Substitutions in a minibinder directed at a Bacillota NAD(+) diphosphatase

Target, an NAD(+) diphosphatase from Bacillota (possibly a single domain): MVCPTCGRRIYPRIIPAVIVGVTDGDRLLLTRYNRPGAYHALVAGFTEIGETLEETVRREVKEETGLDVEHVRYYKSQPWGIVDDLLAGFFCDVTGDTEIRMDDRELKEAVWTRREDIDGQPDNFSLTNEMMMLFKAGLEPKWRPESWMGFKT

Starting minibinder, 67 residues: GRSYDPNDEEDRSYLSDLRERAEDRGYSEKKRRRVMKAFLMGLQETPGDVDEAKEIAEETLEKYANQ

The two are predicted to dock like this:
């Protein structure tokens, strides 16, 4: 229950969103959704009912870029501070064909970008910028298959 | 511009208000998610300008009125 006297309808439904660092070795998939002059960012999207966050990652990457991914791994969440919602950051590795088939109804640009060419977003402390800078520095979480057998949390 | 302010109620409620307006127009779930995503990506790509992010979202909302 929110404010009963103001009449503002609030449907307290939190729809998680994912921010996705899609990797191809030393390249990161950078995107731009907005007009020319906006900063580059990462693939993003909201969950659909009945999806895990990992399923959202694979679906959004496939829908927007045509790419198949594997090794989906959680990085960090950013709580409601930006959009009154939960943003969850993931990295994943492209598998198979690396050709981008961009959905131009959603994206204006999608490009494989080498670590040294990542410029980031100056003075921005967002999860998106953090993930881009982490990849630039070579510090992104990497897939570790054998550690899964002993990892509980 | 000014940055998104999590303590500003109009900023915090914008996304749910945007969704509600898209529902009132009868947009499909997919179109509604695209409208909401336009705001999210506006915030990510123009982080110092919440009004630009809102403008992008409003343009997306109107774009689907012609489809």
């Amino acid at each position: 229950m929110v404010c009963p006297t103001c009449g503002r309808r609030i449907y307290p439904r939190i729809i998680p969103a994912v921010i996705v660092g899609v990797t191809d070795g030393d390249r990161l998939l950078l995107t731009r959704y907005n007009r020319p002059g906006a900063y580059h960012a990462l693939v993003a999207g909201f969950t659909e009912i009945g999806e895990t966050l990992e399923e959202t990652v694979r679906r959004e990457v496939k829908e927007e870029t045509g790419l198949d991914v594997e090794h989906v791994r959680y990085y960090k969440s950013q709580p409601w501070g930006i959009v009154d919602d939960l943003l969850a950051g993931f990295f994943c590795d492209v598998t198979g064909d690396t050709e981008i088939r961009m959905d131009d109804r959603e994206l204006k640009e999608a490009v494989w970008t080498r670590r040294e060419d990542i410029d980031g977003q100056p003075d921005n402390f967002s999860l998106t910028n953090e993930m881009m800078m982490l990849f630039k520095a070579g510090l992104e979480p990497k897939w570790r298959p054998e550690s899964w057998m002993g990892f509980k949390t | 511009g000014r940055s998104y302010d999590p303590n500003d109620e109009e900023d915090r409620s914008y996304l749910s208000d945007l969704r509600e307006r898209a529902e009132d127009r009868g947009y499909s779930e997919k179109k509604r998610r695209r409208v909401m995503k336009a705001f999210l990506m506006g915030l990510q790509e123009t982080p110092g300008d919440v009004d630009e992010a809102k403008e992008i979202a409003e343009e997306t909302l109107e774009k689907y009125a012609n489809q």

Every statement about binding here rests on computed structures and outcomes, with no experimental data behind it.

The site combined a nonpolar surface around target Ala44, Phe46 and Ile82, an acidic group comprising target Glu60, Glu64 and Glu106, and a segment running from target Arg32 to Ala41. Binder helix 2 lay across these regions, while helix 3 approached target Arg35. Each step altered the template, meaning the best design up to that point, and was compared with it.

Step 1. The Y4M+E9D variant was predicted to bring no gain and no loss. Binder Tyr4, in the N-terminal loop, had rested against target Gly81 and Ile82 and hydrogen-bonded to the Ile82 backbone; methionine made no lasting contact. Position 9 in helix 1 was out of steady contact with either acid. The tyrosine's contacts therefore seemed dispensable, and the template was retained.

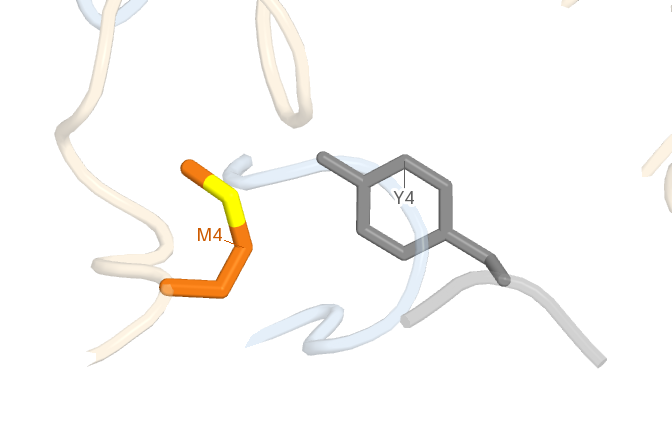
Y4M, with the old binder overlaid on the new pose and no target residue near enough to draw; close-ups show old side chains in gray, new ones in orange and target residues in blue. Throughout, dashed lines are the polar contacts of just the one model drawn; the description keeps to bonds found in a majority of the models.

Step 2. Once Y4F+E45D was introduced, the modelled interaction weakened. Binder Phe4 touched only target Ile82. In helix 2, the shorter Asp45 kept its hydrogen bonds to the backbones of target Tyr33 and Tyr39 but lost the contacts Glu45 had made with target Arg32, Asn34 and Ala41. Since step 1 had tolerated losing Tyr4, position 45 was the likelier cause. The template stood.

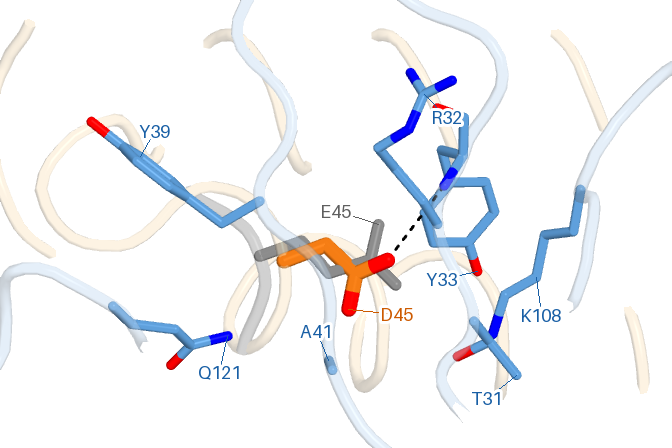
E45D beside target Arg32, Tyr33, Tyr39 and Ala41.

Step 3. Checked in silico, R19I+K37R looked like an upgrade, and it became the template. Ile19 in helix 1 made no steady contact but removed a positive charge from beside target Arg13. In helix 2, Lys37 had formed salt bridges with target Glu60, Glu64 and Glu106; Arg37 exchanged Glu106 for Glu63, though it came near target Arg59. The pose shifted, and binder Arg33 also reached target Glu63. Reduced repulsion or the arginine's broader charged group could have accounted for the gain.

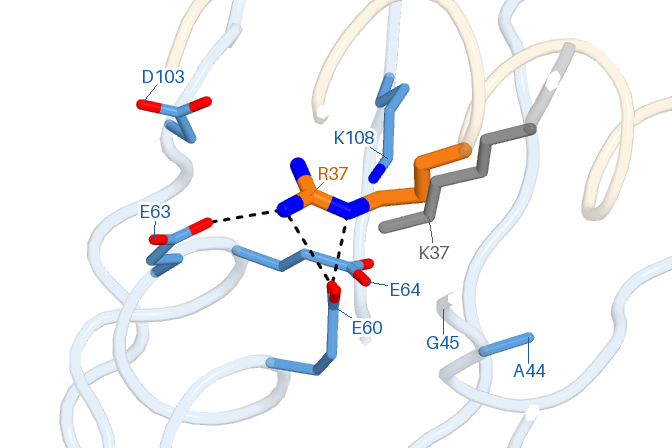
K37R among target Glu60, Glu63, Glu64 and Asp103.

Step 4. The P6F+R37K variant was predicted to bind less well and was set aside. In the N-terminal loop, Pro6 had grazed target Gly81, whereas Phe6 leaned on target Ile82. Lys37 gave up target Glu63 and returned to Glu106 and the Ala44 backbone. The pose moved, and binder Leu15 lost target Phe46. Either substitution could have been responsible.

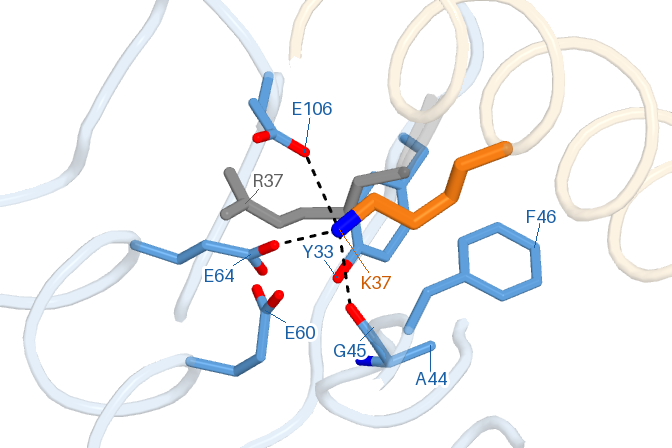
R37K near target Ala44, Glu60, Glu64 and Glu106.

Step 5. For predicted binding, L43G+Q44V was very harmful, and neither substitution was kept. Binder Leu43 in helix 2 had covered target Trp80 and Ile82; glycine only brushed Ile82. Val44 preserved the main-chain hydrogen bond to target Gln121 but lost the glutamine's hydrogen bond and packing with target Thr128, and the pose shifted. Both residues also favor helices less than those they replaced, which may have added to the loss.

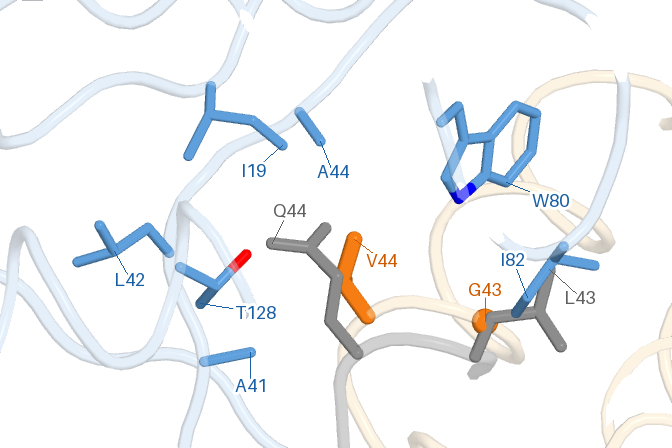
Q44V and L43G near target Leu42, Trp80, Ile82 and Thr128.

Step 6. Judged against the template, the modelled hold of E29L+Q44Y was far looser, and it was discarded. Binder Glu29 in helix 2 had sat near the like-charged target Glu48, and Gln44 had engaged target Gln121 and Thr128. The variant could not be placed reliably, so its contacts offered no explanation. A bulky ring may not have fitted the glutamine's space.

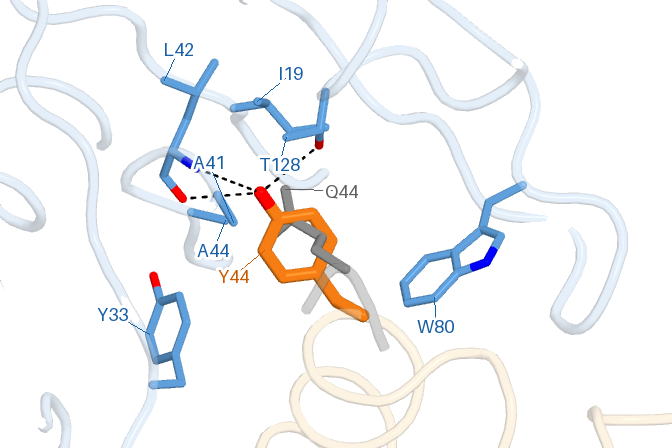
Q44Y with target Ile19, Leu42, Trp80 and Thr128.

Step 7. The R33K+E45N variant was dropped, its predicted binding being weaker. Binder Arg33 in helix 2 had formed salt bridges with target Glu48 and Glu63. Lysine lost these, although it still touched Glu48 and hydrogen-bonded to the target Thr47 backbone. Asn45 largely reproduced the glutamate's contacts with target Arg32, Tyr33 and Tyr39. The lost charge pairing was a plausible cause, but it was not isolated.

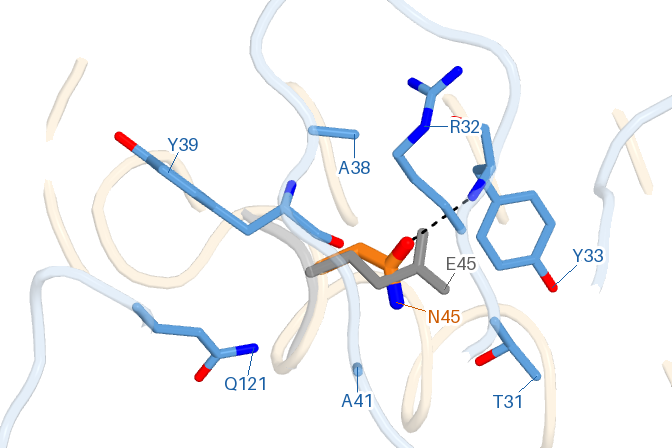
E45N beside target Arg32, Tyr33 and Tyr39.

Step 8. With R12Y+R34H in place, the computed interaction weakened, and the template was retained. In helix 1, Arg12 had scarcely reached target Val83; Tyr12 lay against it and hydrogen-bonded to target Arg13 and Asp84. In helix 2, His34 touched target Asp104 but lost the arginine's salt bridge with target Asp103. A mostly neutral histidine may have suited this acidic loop less well, and the tyrosine's new contacts did not yield a net gain.

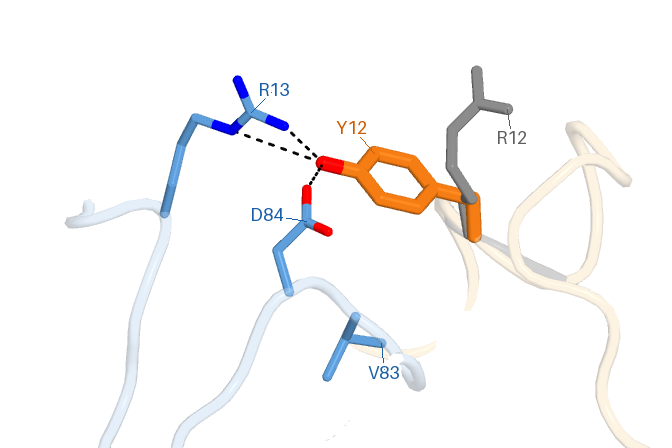
R12Y near target Arg13, Val83 and Asp84.

Step 9. In silico, M41K+T46F appeared to improve binding, and both substitutions were carried forward. Binder Met41 in helix 2 had lain against target Tyr33 and Lys108. Lysine kept the Tyr33 contact while adding a salt bridge to target Glu64 and hydrogen bonds to target Thr31 and the Leu42 backbone, consistent with a site suited to a long chain with a polar tip. In the following loop, binder Phe46 extended the threonine's contact with target Ala38 to Arg35 and Gly37. Their separate contributions were unresolved.

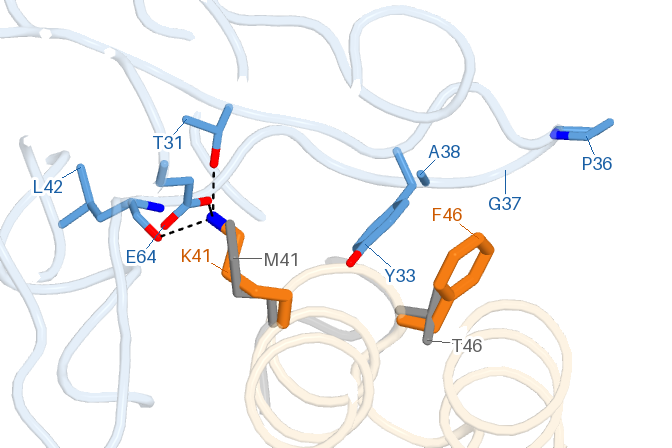
M41K and T46F with target Thr31, Tyr33, Gly37, Ala38, Leu42 and Glu64.

Step 10. The E23I+R33K variant probably bound less well, according to the prediction, and was not kept. Ile23 in helix 1 settled against target Tyr11, which the glutamate had only skimmed. This time binder Lys33 preserved the salt bridges to target Glu48 and Glu63, but it lost the arginine's packing against target Arg59. Charge alone may thus have been insufficient at position 33, although Ile23 could also have been at fault.

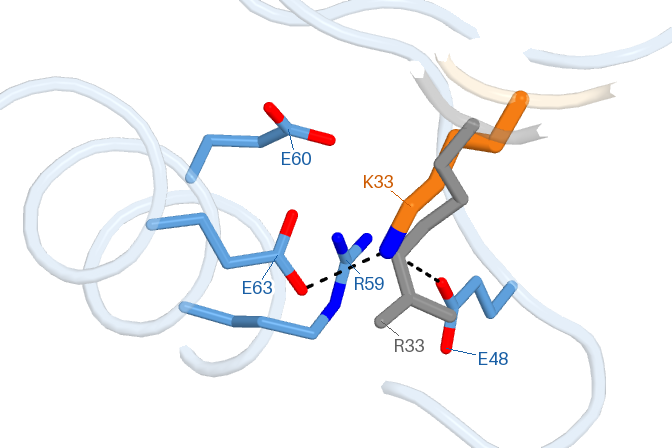
R33K among target Glu48, Arg59, Glu60 and Glu63.

Step 11. For modelled binding, L15F+E45F was detrimental, and the template stood. Phe15 in helix 1 added target Val83 to the leucine's contact with target Phe46. Binder Phe45 spread onto target Thr31 and Ala41 but lost the hydrogen bond to the Tyr33 backbone, and binder Lys41 came away from Tyr33. The larger ring may have disturbed neighboring contacts more than it added useful ones.

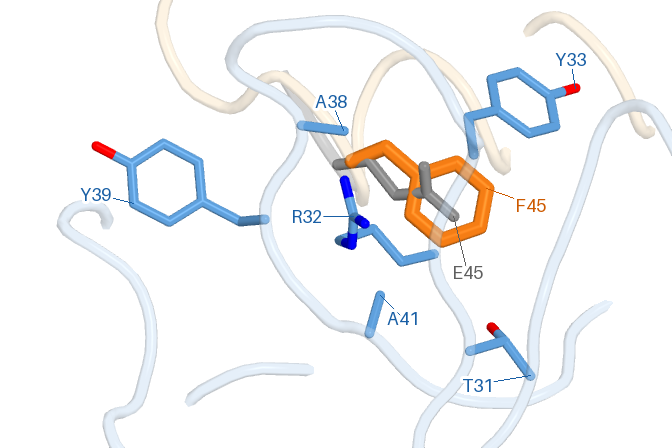
E45F against target Thr31, Arg32, Tyr33 and Ala41.

Step 12. Relative to the template, A38F+L40W had a much looser predicted hold and was rejected. Both positions lay in helix 2. Ala38 had hardly met target Tyr33, whereas Phe38 pressed on it and on target Asp104 and Leu107. Leu40 had nestled among target Ala44, Gly45, Phe46 and Trp80; tryptophan reached further, to target Ala17, Val18, Ile19 and Leu87, while binder Leu43 lost target Trp80. Crowding was a reasonable inference.

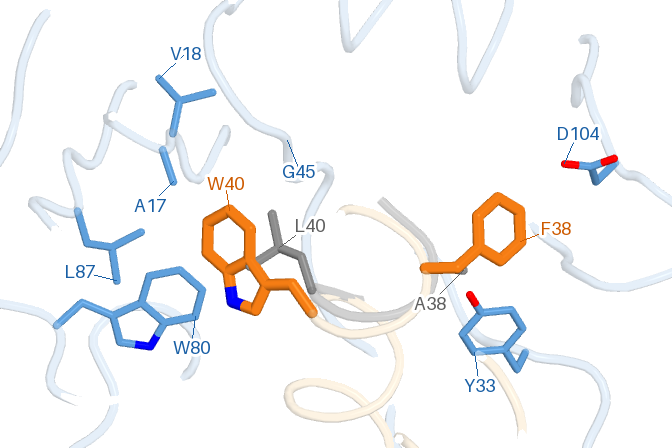
L40W and A38F among target Ala17, Val18, Tyr33, Trp80, Leu87 and Asp104.

Step 13. The E45K+E59Q variant was dropped, with far weaker predicted binding. Binder Glu45 had contacted target Arg32, Tyr33 and Tyr39, and Glu59 in helix 3 had formed a salt bridge with target Arg35. No dependable pose emerged, so the new contacts were unknown. Placing a positive charge near target Arg32 while removing an acid from beside Arg35 may have been unfavorable.

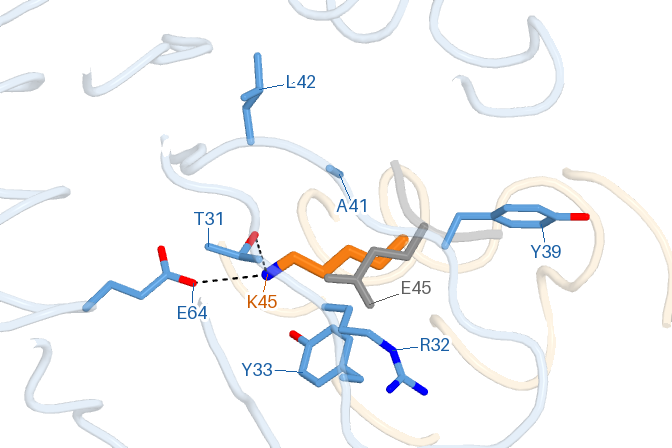
E45K with target Arg32, Tyr33, Tyr39 and Glu64.

Step 14. After L40M+I56Y was introduced, the predicted interaction weakened, so the template was kept. Binder Met40 retained the leucine's neighbors and added target Ala17. In helix 3, Tyr56 kept the isoleucine's contact with target Tyr33 but exchanged target Arg35 for Leu107. The contacts gave no clear explanation; the flexible methionine may have filled the pocket less snugly.

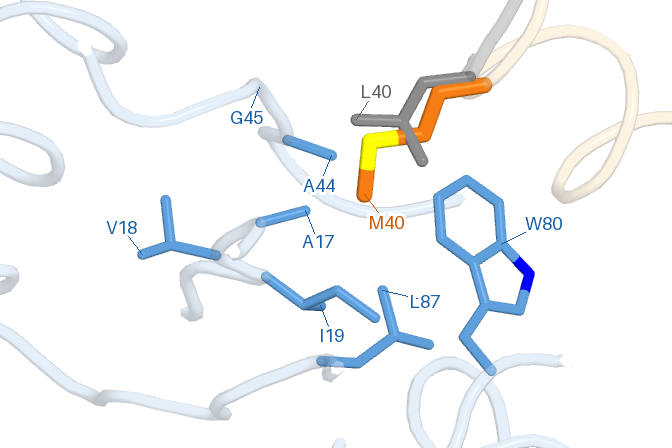
L40M among target Ala17, Ala44, Gly45 and Trp80.

Step 15. Checked computationally, M36S+K41Y looked like a wash and was not adopted. Ser36 in helix 2 still touched target Phe46, as methionine had. Binder Tyr41 replaced the lysine's salt bridge to target Glu64 with a hydrogen bond, added hydrogen bonds to target Lys108 and the Ala44 backbone, and lay against target Tyr33 and Val43. A polar-tipped ring apparently could stand in for lysine, unless the substitutions offset each other.

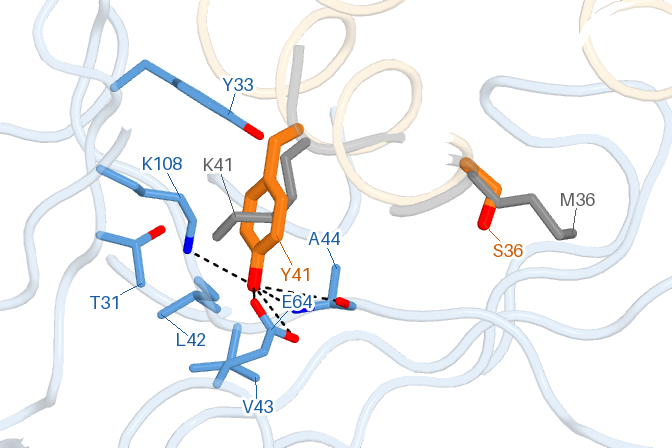
K41Y among target Tyr33, Val43, Ala44, Glu64 and Lys108.

Step 16. The Y4F+D17E variant was expected to bind about equally well, leaving the template unchanged. Binder Phe4 kept target Ile82 and lost Gly81, while position 17 in helix 1 had no persistent contact before or after. This agreed with step 1 and further implicated E45D in the loss at step 2.

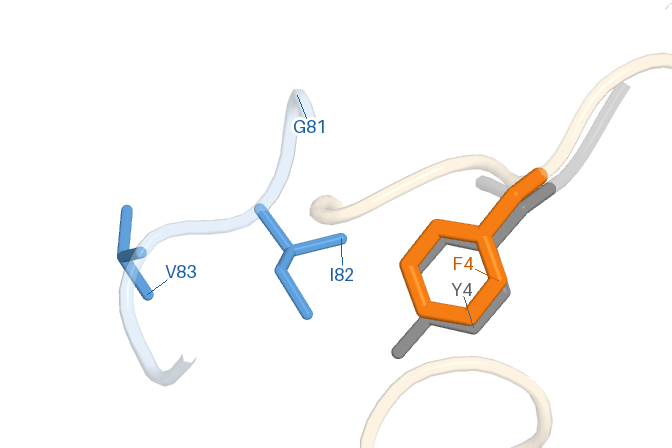
Y4F beside target Gly81, Ile82 and Val83.

Step 17. For predicted binding, R37K+L43A was inconsequential, and the template remained. Binder Lys37 paired with target Glu60, Glu64 and Glu106, where arginine had used Glu60, Glu63 and Asp103. Ala43 lost most of the leucine's contact with target Trp80 and Ile82, but binder Phe39 now met both, perhaps compensating. The result suggested that either basic residue could serve at position 37, and cast suspicion on P6F in step 4 and on Q44V or the glycine in step 5.

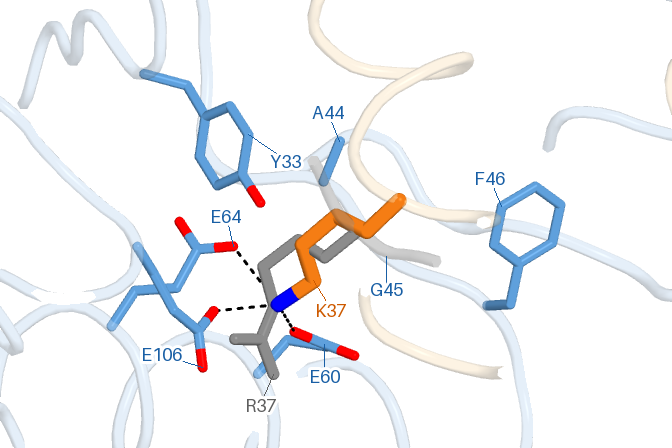
R37K with target Tyr33, Glu60, Glu64 and Glu106.

Step 18. Compared with the template, the computed hold of R33K+L40V was far looser, and it was discarded. Binder Lys33 touched target Glu48 but lost the salt bridges to Glu48 and Glu63. The shorter Val40 kept target Phe46 and Trp80 without reaching Ala44 or Gly45, and binder Leu43 lost target Trp80. The drop exceeded those of the earlier R33K variants, suggesting an added cost from an underfilled pocket.

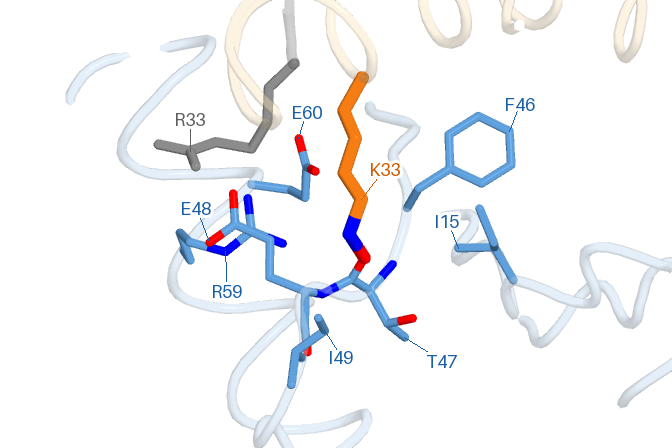
R33K near target Thr47, Glu48, Arg59 and Glu60.

Step 19. The E29P+E45A variant was kept, being predicted to bind better. Pro29, near the start of helix 2, made no steady contact but removed an acid from beside target Glu48. Binder Ala45 lost target Arg32 and the hydrogen bond to the Tyr33 backbone, yet still touched Tyr33 and kept its main-chain hydrogen bond with target Tyr39. Binder Leu15, Lys41 and Pro47 gained contacts with target Val83, Ala44 and Pro122, respectively. Relieved repulsion or closer seating over a small, helix-favoring residue could have explained the gain.

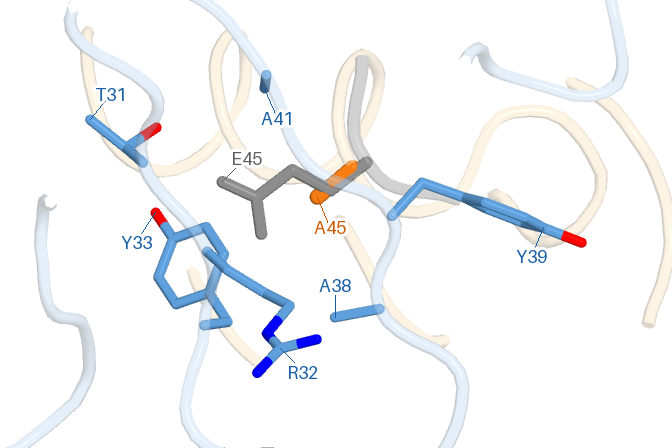
E45A beside target Arg32, Tyr33 and Tyr39.

The best design carried R19I+E29P+K37R+M41K+E45A+T46F. It had a confidently modelled interface and was predicted to bind far better than the starting design.

Final minibinder: GRSYDPNDEEDRSYLSDLIERAEDRGYSPKKRRRVMRAFLKGLQAFPGDVDEAKEIAEETLEKYANQ

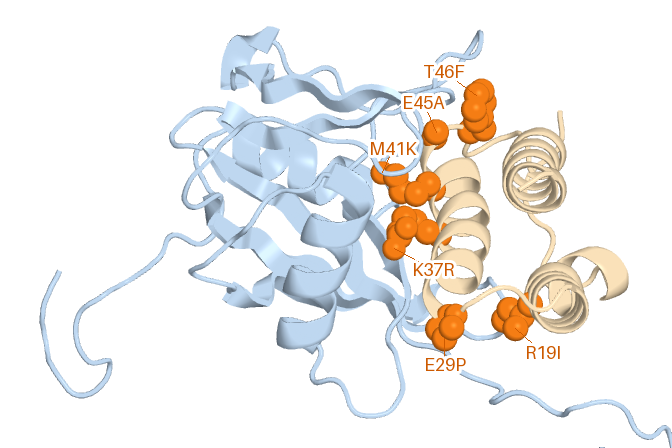
The whole final complex, with the target in pale blue, the binder in pale orange and side chains differing from the start as orange spheres.

The predictions favored an interface carried by binder helix 2, although paired substitutions left individual assignments tentative. They preferred leucine at position 40, against target Ala44, Gly45, Phe46 and Trp80, and glutamine at 44, hydrogen-bonded to target Thr128. The target's acidic patch was best met by arginine at binder position 33, arginine or lysine at 37, and a polar-tipped lysine or tyrosine at 41. Alanine at 45 and phenylalanine at 46 suited the segment around target Tyr33 and Ala38, and the best design retained helix 3 glutamates facing target Arg35. Binder position 4 appeared permissive, and 43 accepted alanine.

The predictions argued against tryptophan, methionine or valine at binder position 40, valine or tyrosine at 44, lysine at 33, and aspartate, asparagine, phenylalanine or lysine at 45. They also favored designs without like charges facing target Arg13 and Glu48, and gave no reward for bulk merely because it touched more of the target.